Replacement effects at a proline-rich, acid-flanked site on a DUF985 domain-containing protein

The target was a DUF985 domain-containing protein from Verrucomicrobiota, and the binder was a nanobody of 119 residues. The chosen site poses a mixed chemical problem. Much of it is a nonpolar strand and loop rich in proline, which offers little for side chains to hydrogen-bond with beyond its backbone. Beside it lie two acidic residues, and a further loop carries arginines. A binder must therefore cover greasy surface closely while placing polar groups only where they find partners. All structures and binding effects described here were computed, and none was measured.

Residues are numbered sequentially along each chain as shown, not by an antibody scheme.

Target sequence: MNIEAEKIIAQLALAPLPGEGGFFRSSWVSSTRLANGRAAGSAIWFLLTADDFSAFHRMPAEEVWHFYHGDPVEHVALVAANDAARVTVLGPELFAQQTPQLTVPGGVWQGARLLPAGRQRGWALLGCTVTPAWDETEFELGSRAALLGKFPGATRWIGALTR

Starting nanobody sequence: QVQLQESGGGLVQAGGSLRLSCAASGTIFFGSAMGWYRQAPGKQREWVAGITRKGYTNYADFVKGRFTISRDNAKNTVFLQMNSLKPEDTAVYYCNRLDPSPFDDGDPWGKGTQVTVSS

Here is the predicted structure of the unmutated complex.
Amino acid sequence: MNIEAEKIIAQLALAPLPGEGGFFRSSWVSSTRLANGRAAGSAIWFLLTADDFSAFHRMPAEEVWHFYHGDPVEHVALVAANDAARVTVLGPELFAQQTPQLTVPGGVWQGARLLPAGRQRGWALLGCTVTPAWDETEFELGSRAALLGKFPGATRWIGALTR
Amino acid sequence: QVQLQESGGGLVQAGGSLRLSCAASGTIFFGSAMGWYRQAPGKQREWVAGITRKGYTNYADFVKGRFTISRDNAKNTVFLQMNSLKPEDTAVYYCNRLDPSPFDDGDPWGKGTQVTVSS
């Protein structure tokens, strides 16, 4: 593992995220409650390294990814069965087709990894905010076989971002 | 407030097995990812294994294939089955949340349970 990534993990007290991958720590849970008593939102620190990825997953909550520092991240969404995946590069270079912030609708299969080209640090530090607050009972980790069957237009991405 | 009670440690010969238990009090552990950690004398506490509420698991490389983490959400209990134990596994073992609340200073650590593996 990259030594700079190890220092970030220690400094922010991040833990390895089972299933999805990467390293995480809860940074916020809203004190605002919805009518059903669920917190209105929550957020995490999220770290990706060159040795891992955020495996394809989905949840009904909306999610915002925030790029903070490090190498660019390619975020991949599976849209329609026969279409190519939608790829967005999270990063700081606004004039080089990168964006520091991305909103993902609920129910969308999504995954992410460090952009393979242009890696200089070997890590990316991000934030992920969800609304309503994250609830693991709603989380689905994607199976390679099932996703290949549903999204034949995205075979390359499914191969790269599943376990 | 949360209290953690580890048990199941002991003295065992190399190649042997132990099963550790962690009982948690308080309601916040029902939704939390949990982990096992260990600390050998003179060393920093290190992560050993993690498990989410739904049962997704991960393991440190040094225990992969020998240890199995599991949980019983109804009893608010996390387990660590340790097989093929080596003298290098000698440590005090602790459980805790992987994802402590940002509004707490983290959960307090329990006393741990001593595992001693003789050669």
């Amino acid at each position: 593992m990259n030594i700079e990534a190890e220092k970030i993990i220690a400094q922010l007290a991040l833990a390895p995220l089972p299933g999805e991958g990467g390293f995480f720590r809860s940074s916020w849970v809203s004190s605002t409650r919805l009518a059903n008593g669920r917190a209105a939102g929550s957020a995490i620190w999220f770290l990706l390294t060159a040795d891992d990825f955020s495996a394809f997953h989905r949840m009904p909550a909306e999610e915002v990814w925030h790029f903070y520092h490090g190498d660019p991240v390619e975020h991949v969404a599976l849209v329609a069965a026969n279409d190519a995946a939608r790829v967005t590069v999270l990063g700081p270079e606004l004039f080089a087709q990168q964006t520091p912030q991305l909103t993902v609708p609920g129910g969308v299969w999504q995954g992410a990894r460090l952009l393979p080209a242009g890696r200089q640090r070997g890590w990316a530090l991000l934030g992920c905010t969800v609304t309503p607050a994250w609830d693991e009972t709603e989380f689905e980790l994607g199976s390679r076989a099932a996703l290949l069957g549903k999204f034949p237009g995205a075979t390359r991405w499914i191969g790269a971002l599943t376990r | 407030q949360v209290q953690l009670q580890e048990s199941g440690g002991g003295l065992v010969q190399a190649g042997g097995s132990l099963r550790l238990s962690c009982a948690a009090s308080g309601t916040i552990f029902f939704g939390s990812a949990m982990g096992w950690y260990r600390q050998a004398p003179g060393k920093q506490r290190e992560w050993v294994a993690g498990i989410t509420r739904k049962g997704y698991t991960n393991y440190a490389d040094f225990v992969k294939g020998r240890f199995t983490i599991s949980r019983d959400n109804a009893k608010n209990t996390v387990f660590l089955q340790m097989n093929s134990l080596k003298p290098e596994d000698t440590a005090v073992y602790y459980c805790n949340r992987l994802d402590p609340s940002p509004f707490d200073d983290g959960d307090p650590w329990g006393k741990g349970t001593q595992v001693t593996v003789s050669s």

In the starting model, the nonpolar stretch A15, P16 and P18 of the target was covered by binder residues W47 (framework), T52, Y56 and N58 (CDR2) and L98 (CDR3). N58 also hydrogen-bonded through its side chain to the backbone of P16. On the acidic side, R53 formed a salt bridge with target D135, and R53 and K54 both made backbone hydrogen bonds to target E136. Each variant below was compared with the working design, meaning the best design up to that point.

The first variant combined three replacements, G50D in CDR2 with L98F and D99S in CDR3, and its predicted binding was greatly reduced. In the starting design G50 only grazed target P18, L98 lay against A15 and P18, and D99 contacted F24 and S26. The variant gave no reliable placement on the target, so there are no new contacts to compare. A negative charge at position 50, close to proline, is one plausible cost, but the three effects cannot be separated. The starting design was kept.

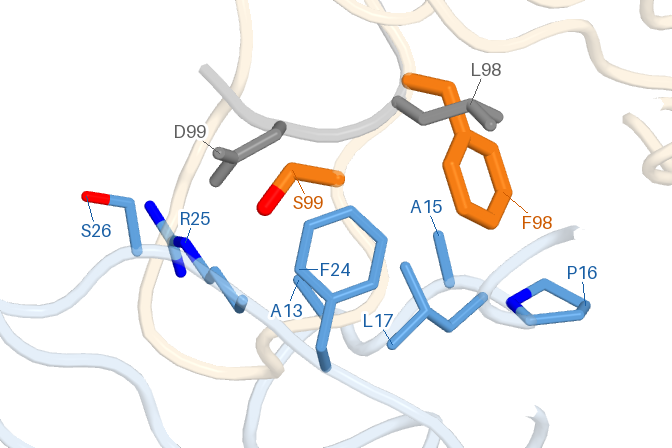
Close-up of L98F and D99S laid onto the earlier design's pose, with the old side chains gray, the new ones orange and target residues blue, including A15, P18's neighbor L17, F24 and S26. The close-ups each come from a single predicted structure, whose polar contacts are dashed; the description keeps to bonds found in a majority of the models.

A33I, in CDR1, was predicted to bind more tightly. A33 had made no steady contact with the target, whereas I33 lay against P18 and F24. The larger nonpolar side chain probably buries more of this greasy surface. The gain came despite the loss of L98's contact with P18 and of D99's contacts with S26. I33 was carried forward into the working design.

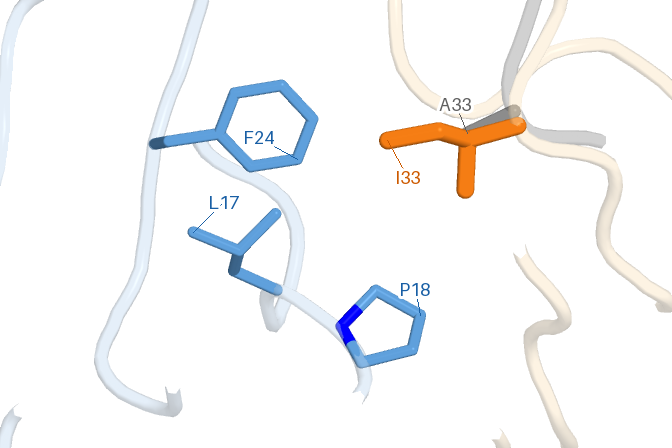
Close-up of A33I, with target residues L17, P18 and F24.

In CDR2, T52N left the modelled interface worse. T52 had touched P18 and E136 and hydrogen-bonded to E136; N52 kept P18, gained a side-chain hydrogen bond to its backbone, and lost E136. The pose also shifted, and K54 gave up its contacts with E136. Asparagine is more polar than threonine and may suit the proline surface less well, though the shift clouds that reading. T52 was retained.

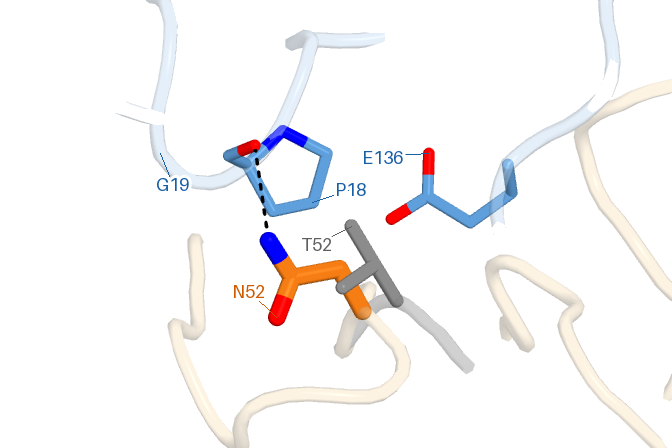
Close-up of T52N, with target residues P18, G19 and E136.

D104E, near the end of CDR3, left predicted binding essentially unchanged. Neither side chain made a steady contact with the target, and both carry the same charge, so a neutral result is unsurprising. The working design kept D104.

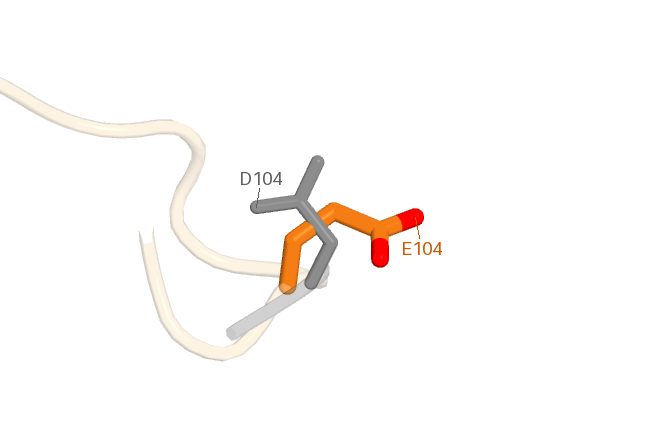
Close-up of D104E, where no target residue is close enough to be drawn.

P100G, also in CDR3, was predicted to be severely damaging. P100 itself had only brushed against target S26, and G100 made a backbone hydrogen bond there instead. Elsewhere the pose moved, and Y56 lost its contacts with P18, G19 and F139. Glycine is much more flexible than proline, so a less settled loop is a likely cause. P100 stayed in place.

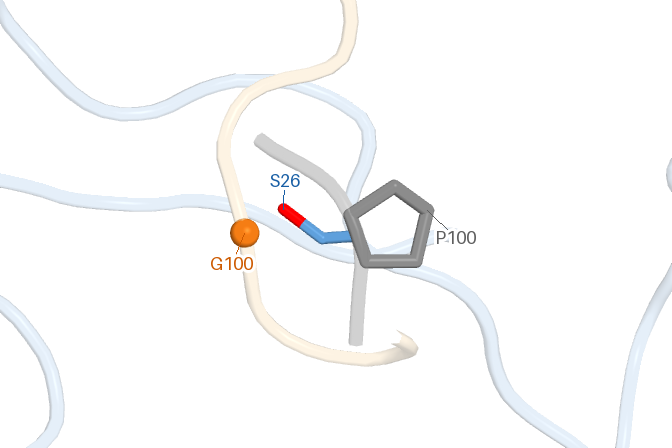
Close-up of P100G, with the old binder laid onto the new pose and target residue S26.

With L98H, the design was predicted to bind far more weakly. Both leucine and histidine lay against target A15, so that contact alone does not explain the drop. N58 did lose its hydrogen bond to the backbone of P16, and histidine's polar ring probably suits this nonpolar patch less well than leucine. The working design retained L98.

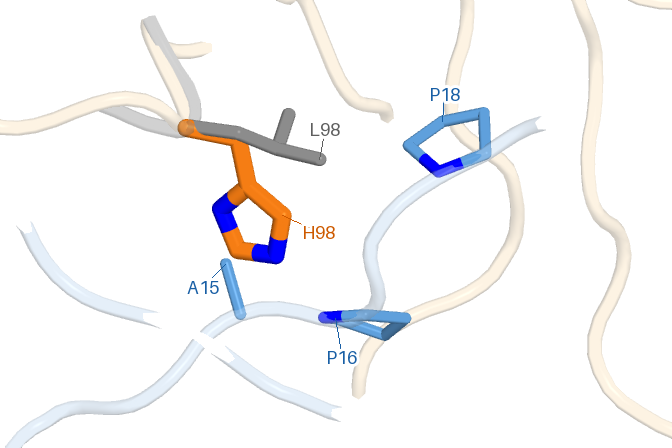
Close-up of L98H, with target residues A15, P16 and P18.

N58D, in CDR2, underperformed in silico by a wide margin. N58 had hydrogen-bonded to the backbone of P16 and rested on P18, while the variant yielded no dependable pose. Aspartate is close to asparagine in size but brings a negative charge, which is probably unwelcome against the two prolines. N58 was kept.

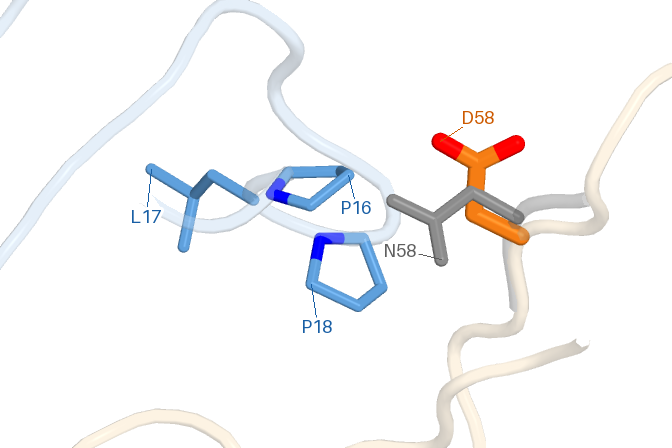
Close-up of N58D, with target residues P16, L17 and P18.

Three CDR2 replacements were then made together, I51W, T52L and K54L, and the modelled interface deteriorated sharply. I51 had scarcely met P18, but T52 and K54 had both hydrogen-bonded with E136, and K54's side chain had also bonded to the backbone of F139. Leucine cannot make such side-chain bonds, which may have contributed. With no trustworthy pose and three changes at once, the blame cannot be assigned. None was adopted.

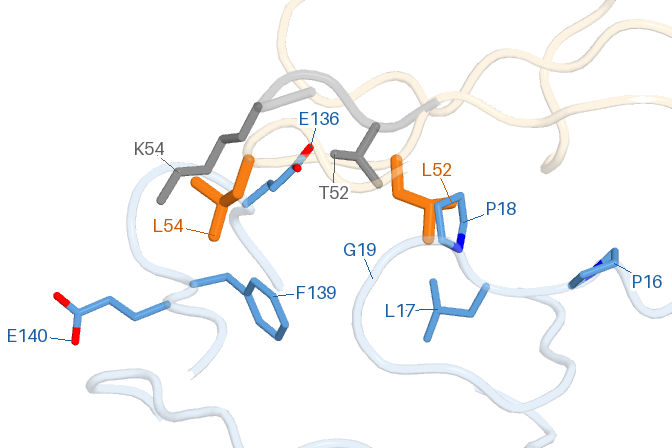
Close-up of K54L and T52L laid onto the earlier design's pose, with target residues including P18, E136 and F139.

L98E, a second single replacement at this CDR3 position, was predicted to be strongly damaging. L98 had rested on A15, and the model could not place the glutamate variant with confidence. A charged side chain is a poor match for alanine and proline, which is the likely reason. The working design still held leucine.

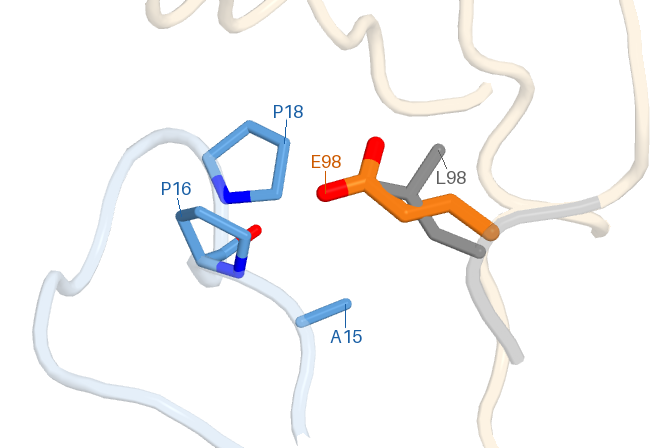
Close-up of L98E laid onto the earlier design's pose, with target residues A15, P16 and P18.

G50I was predicted to be tolerated, with no clear change in binding. G50 had barely reached P18, whereas I50 lay against both P16 and P18. The binder, however, adopted a different pose, and the added nonpolar contact brought no net gain. G50 was kept.

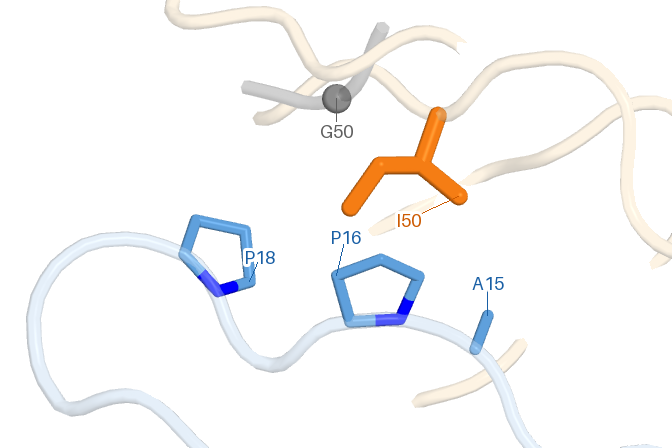
Close-up of G50I, with target residues A15, P16 and P18.

Predicted binding was reduced by N58I. The isoleucine touched P16 and P18 and brought L98 onto P16, but the side-chain hydrogen bond to the backbone of P16 disappeared, as did F103's contact with V29. Isoleucine's extra bulk may fit poorly here, since the added nonpolar contact did not pay. Asparagine remained at position 58.

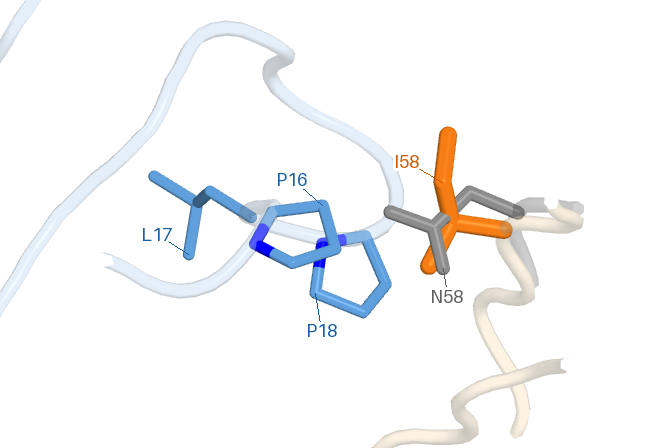
Close-up of N58I, with target residues P16, L17 and P18.

A further CDR2 combination, I51G, K54R and N58L, was predicted to bind far more weakly. It replaced a residue that hardly met P18, a lysine bonded to E136 and F139, and the asparagine bonded to P16. No convincing pose emerged, so the contacts cannot show which replacement did the harm. K54R kept the positive charge, so loss of charge is not the explanation. The working design was unchanged.

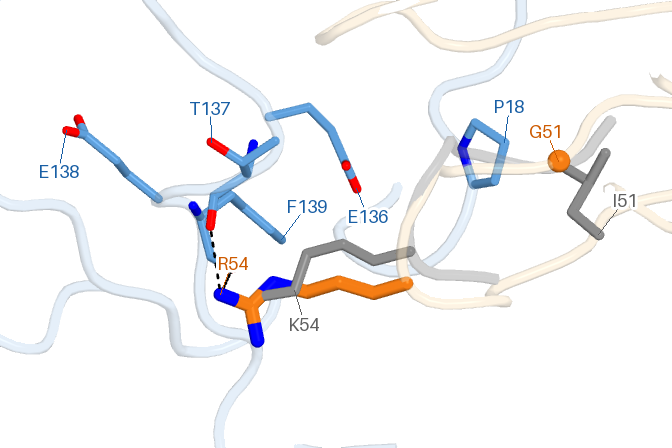
Close-up of K54R and I51G, with target residues including P18, E136 and F139.

The next variant joined F30S in CDR1, N58A in CDR2 and D99G in CDR3, and it outperformed the working design in silico. F30 had made no steady contact, and S30 just reached T137. A58 kept the contact with P18 but gave up the hydrogen bond to P16, while G99 only skimmed F24 and S26, where D99 had rested on F24. The pose shifted: G31 formed a backbone-to-backbone hydrogen bond with E136, and I33 moved from F24 to W134. The smaller side chains may have allowed this closer arrangement, but no single replacement can be credited. All three were carried forward.

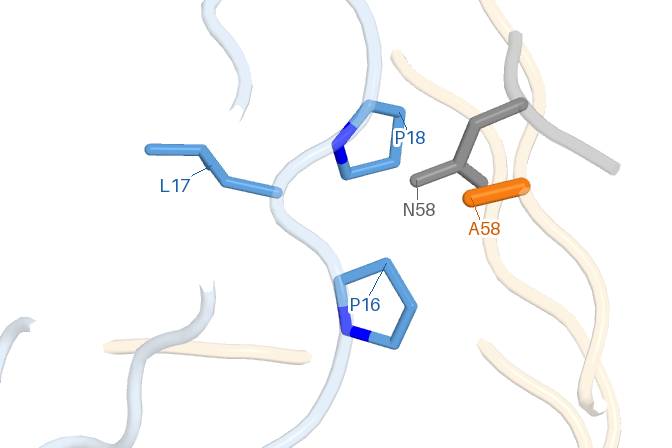
Close-up of N58A, with target residues P16, L17 and P18.

On this updated design, S32K, P100G and D104E together were predicted to be damaging. P100 now lay against S26, S42, I44 and W134; G100 kept only a backbone hydrogen bond, to R25. K32 found no steady contact, E104 touched the target only lightly, and G31 lost its bond with E136. Losing proline's nonpolar contacts is a reasonable explanation, though the replacements were not separated. None was kept.

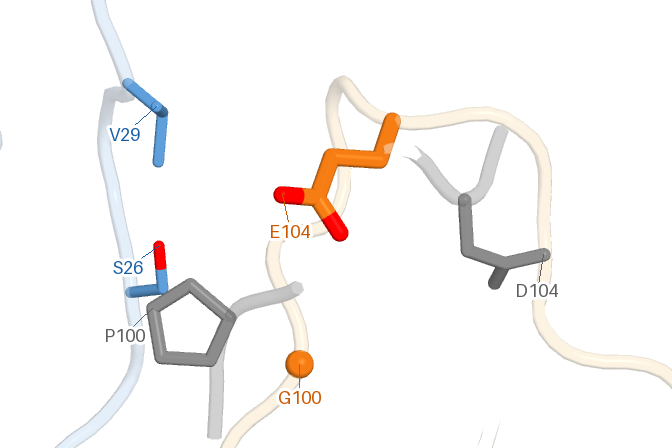
Close-up of P100G and D104E, with the old binder laid onto the new pose and target residues S26 and V29.

S32K, R53P and D104E, tried together, left predicted binding about level. K32 grazed E136 much as S32 had. R53 had used its backbone to hydrogen-bond to E136, and P53 instead lay against E136 and T137. I33 returned to F24 and L98 regained A15, while P100 lost S26 and S42. These gains and losses may simply have offset one another. The working design stood.

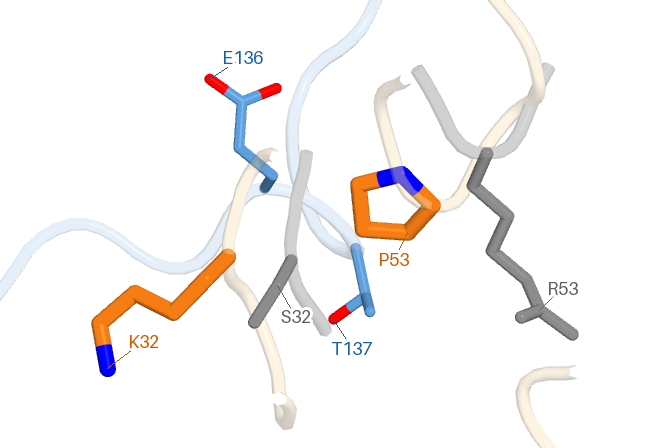
Close-up of R53P and S32K, with target residues E136 and T137.

S32K alone was predicted to bind more weakly. Lysine might be expected to suit acidic E136, yet it touched that residue no more firmly than serine had. T52 recovered its hydrogen bond to E136 and L98 its contact with A15, but P100 lost S26, S42 and I44. That loss probably outweighed the gains. S32 was retained.

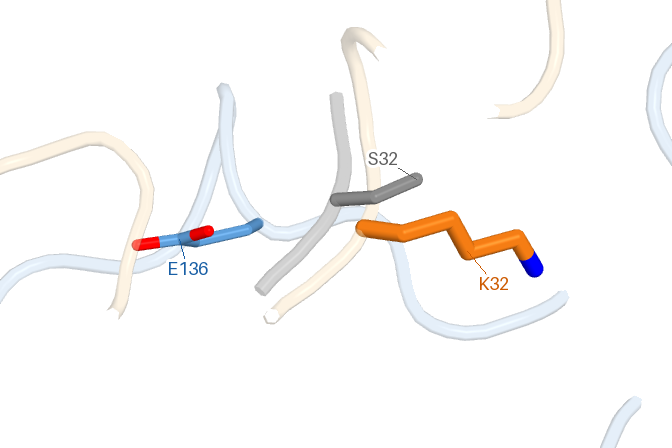
Close-up of S32K, with target residue E136.

The best design overall therefore carried A33I, F30S, N58A and D99G, and was predicted to bind much more tightly than the starting nanobody.

Final nanobody sequence: QVQLQESGGGLVQAGGSLRLSCAASGTIFSGSIMGWYRQAPGKQREWVAGITRKGYTAYADFVKGRFTISRDNAKNTVFLQMNSLKPEDTAVYYCNRLGPSPFDDGDPWGKGTQVTVSS

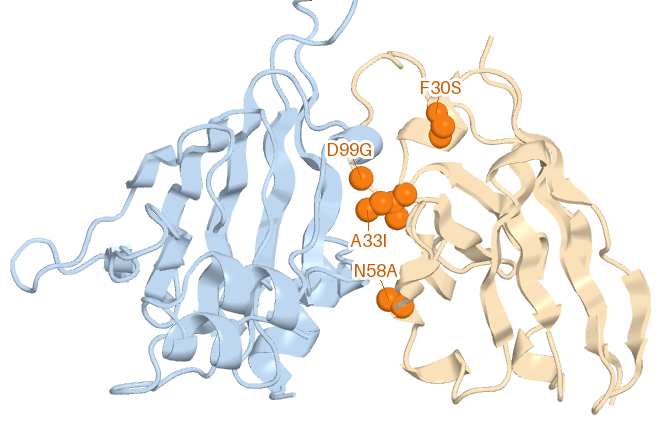
The whole final complex, with the target pale blue, the binder pale orange and the side chains that differ from the start shown as orange spheres.

Taken together, the predictions favor a binder that meets the target's P16 and P18 with nonpolar side chains that fit closely. Position 33 wants a sizeable one, such as isoleucine. Position 98 favors leucine: histidine and glutamate each failed badly alone, and phenylalanine appeared only in a failed combination. Position 58 should avoid aspartate and isoleucine; alanine is promising, but it was tested only alongside F30S and D99G. At position 52, threonine was preferred to asparagine. Proline at position 100 appears important, since glycine was strongly damaging alone and also featured in a weaker combination. In the final model it covers S26, S42, I44 and W134.

Near E136, backbone hydrogen bonds from G31 and R53 do the polar work, and adding a lysine at position 32 is best avoided. Positions 50 and 104 tolerated isoleucine and glutamate respectively, without benefit. W47, Y56, P102 and F103 also line the final interface, through aromatic or nonpolar side chains and, for P102, backbone hydrogen bonds, but they were never varied, so their importance remains an inference.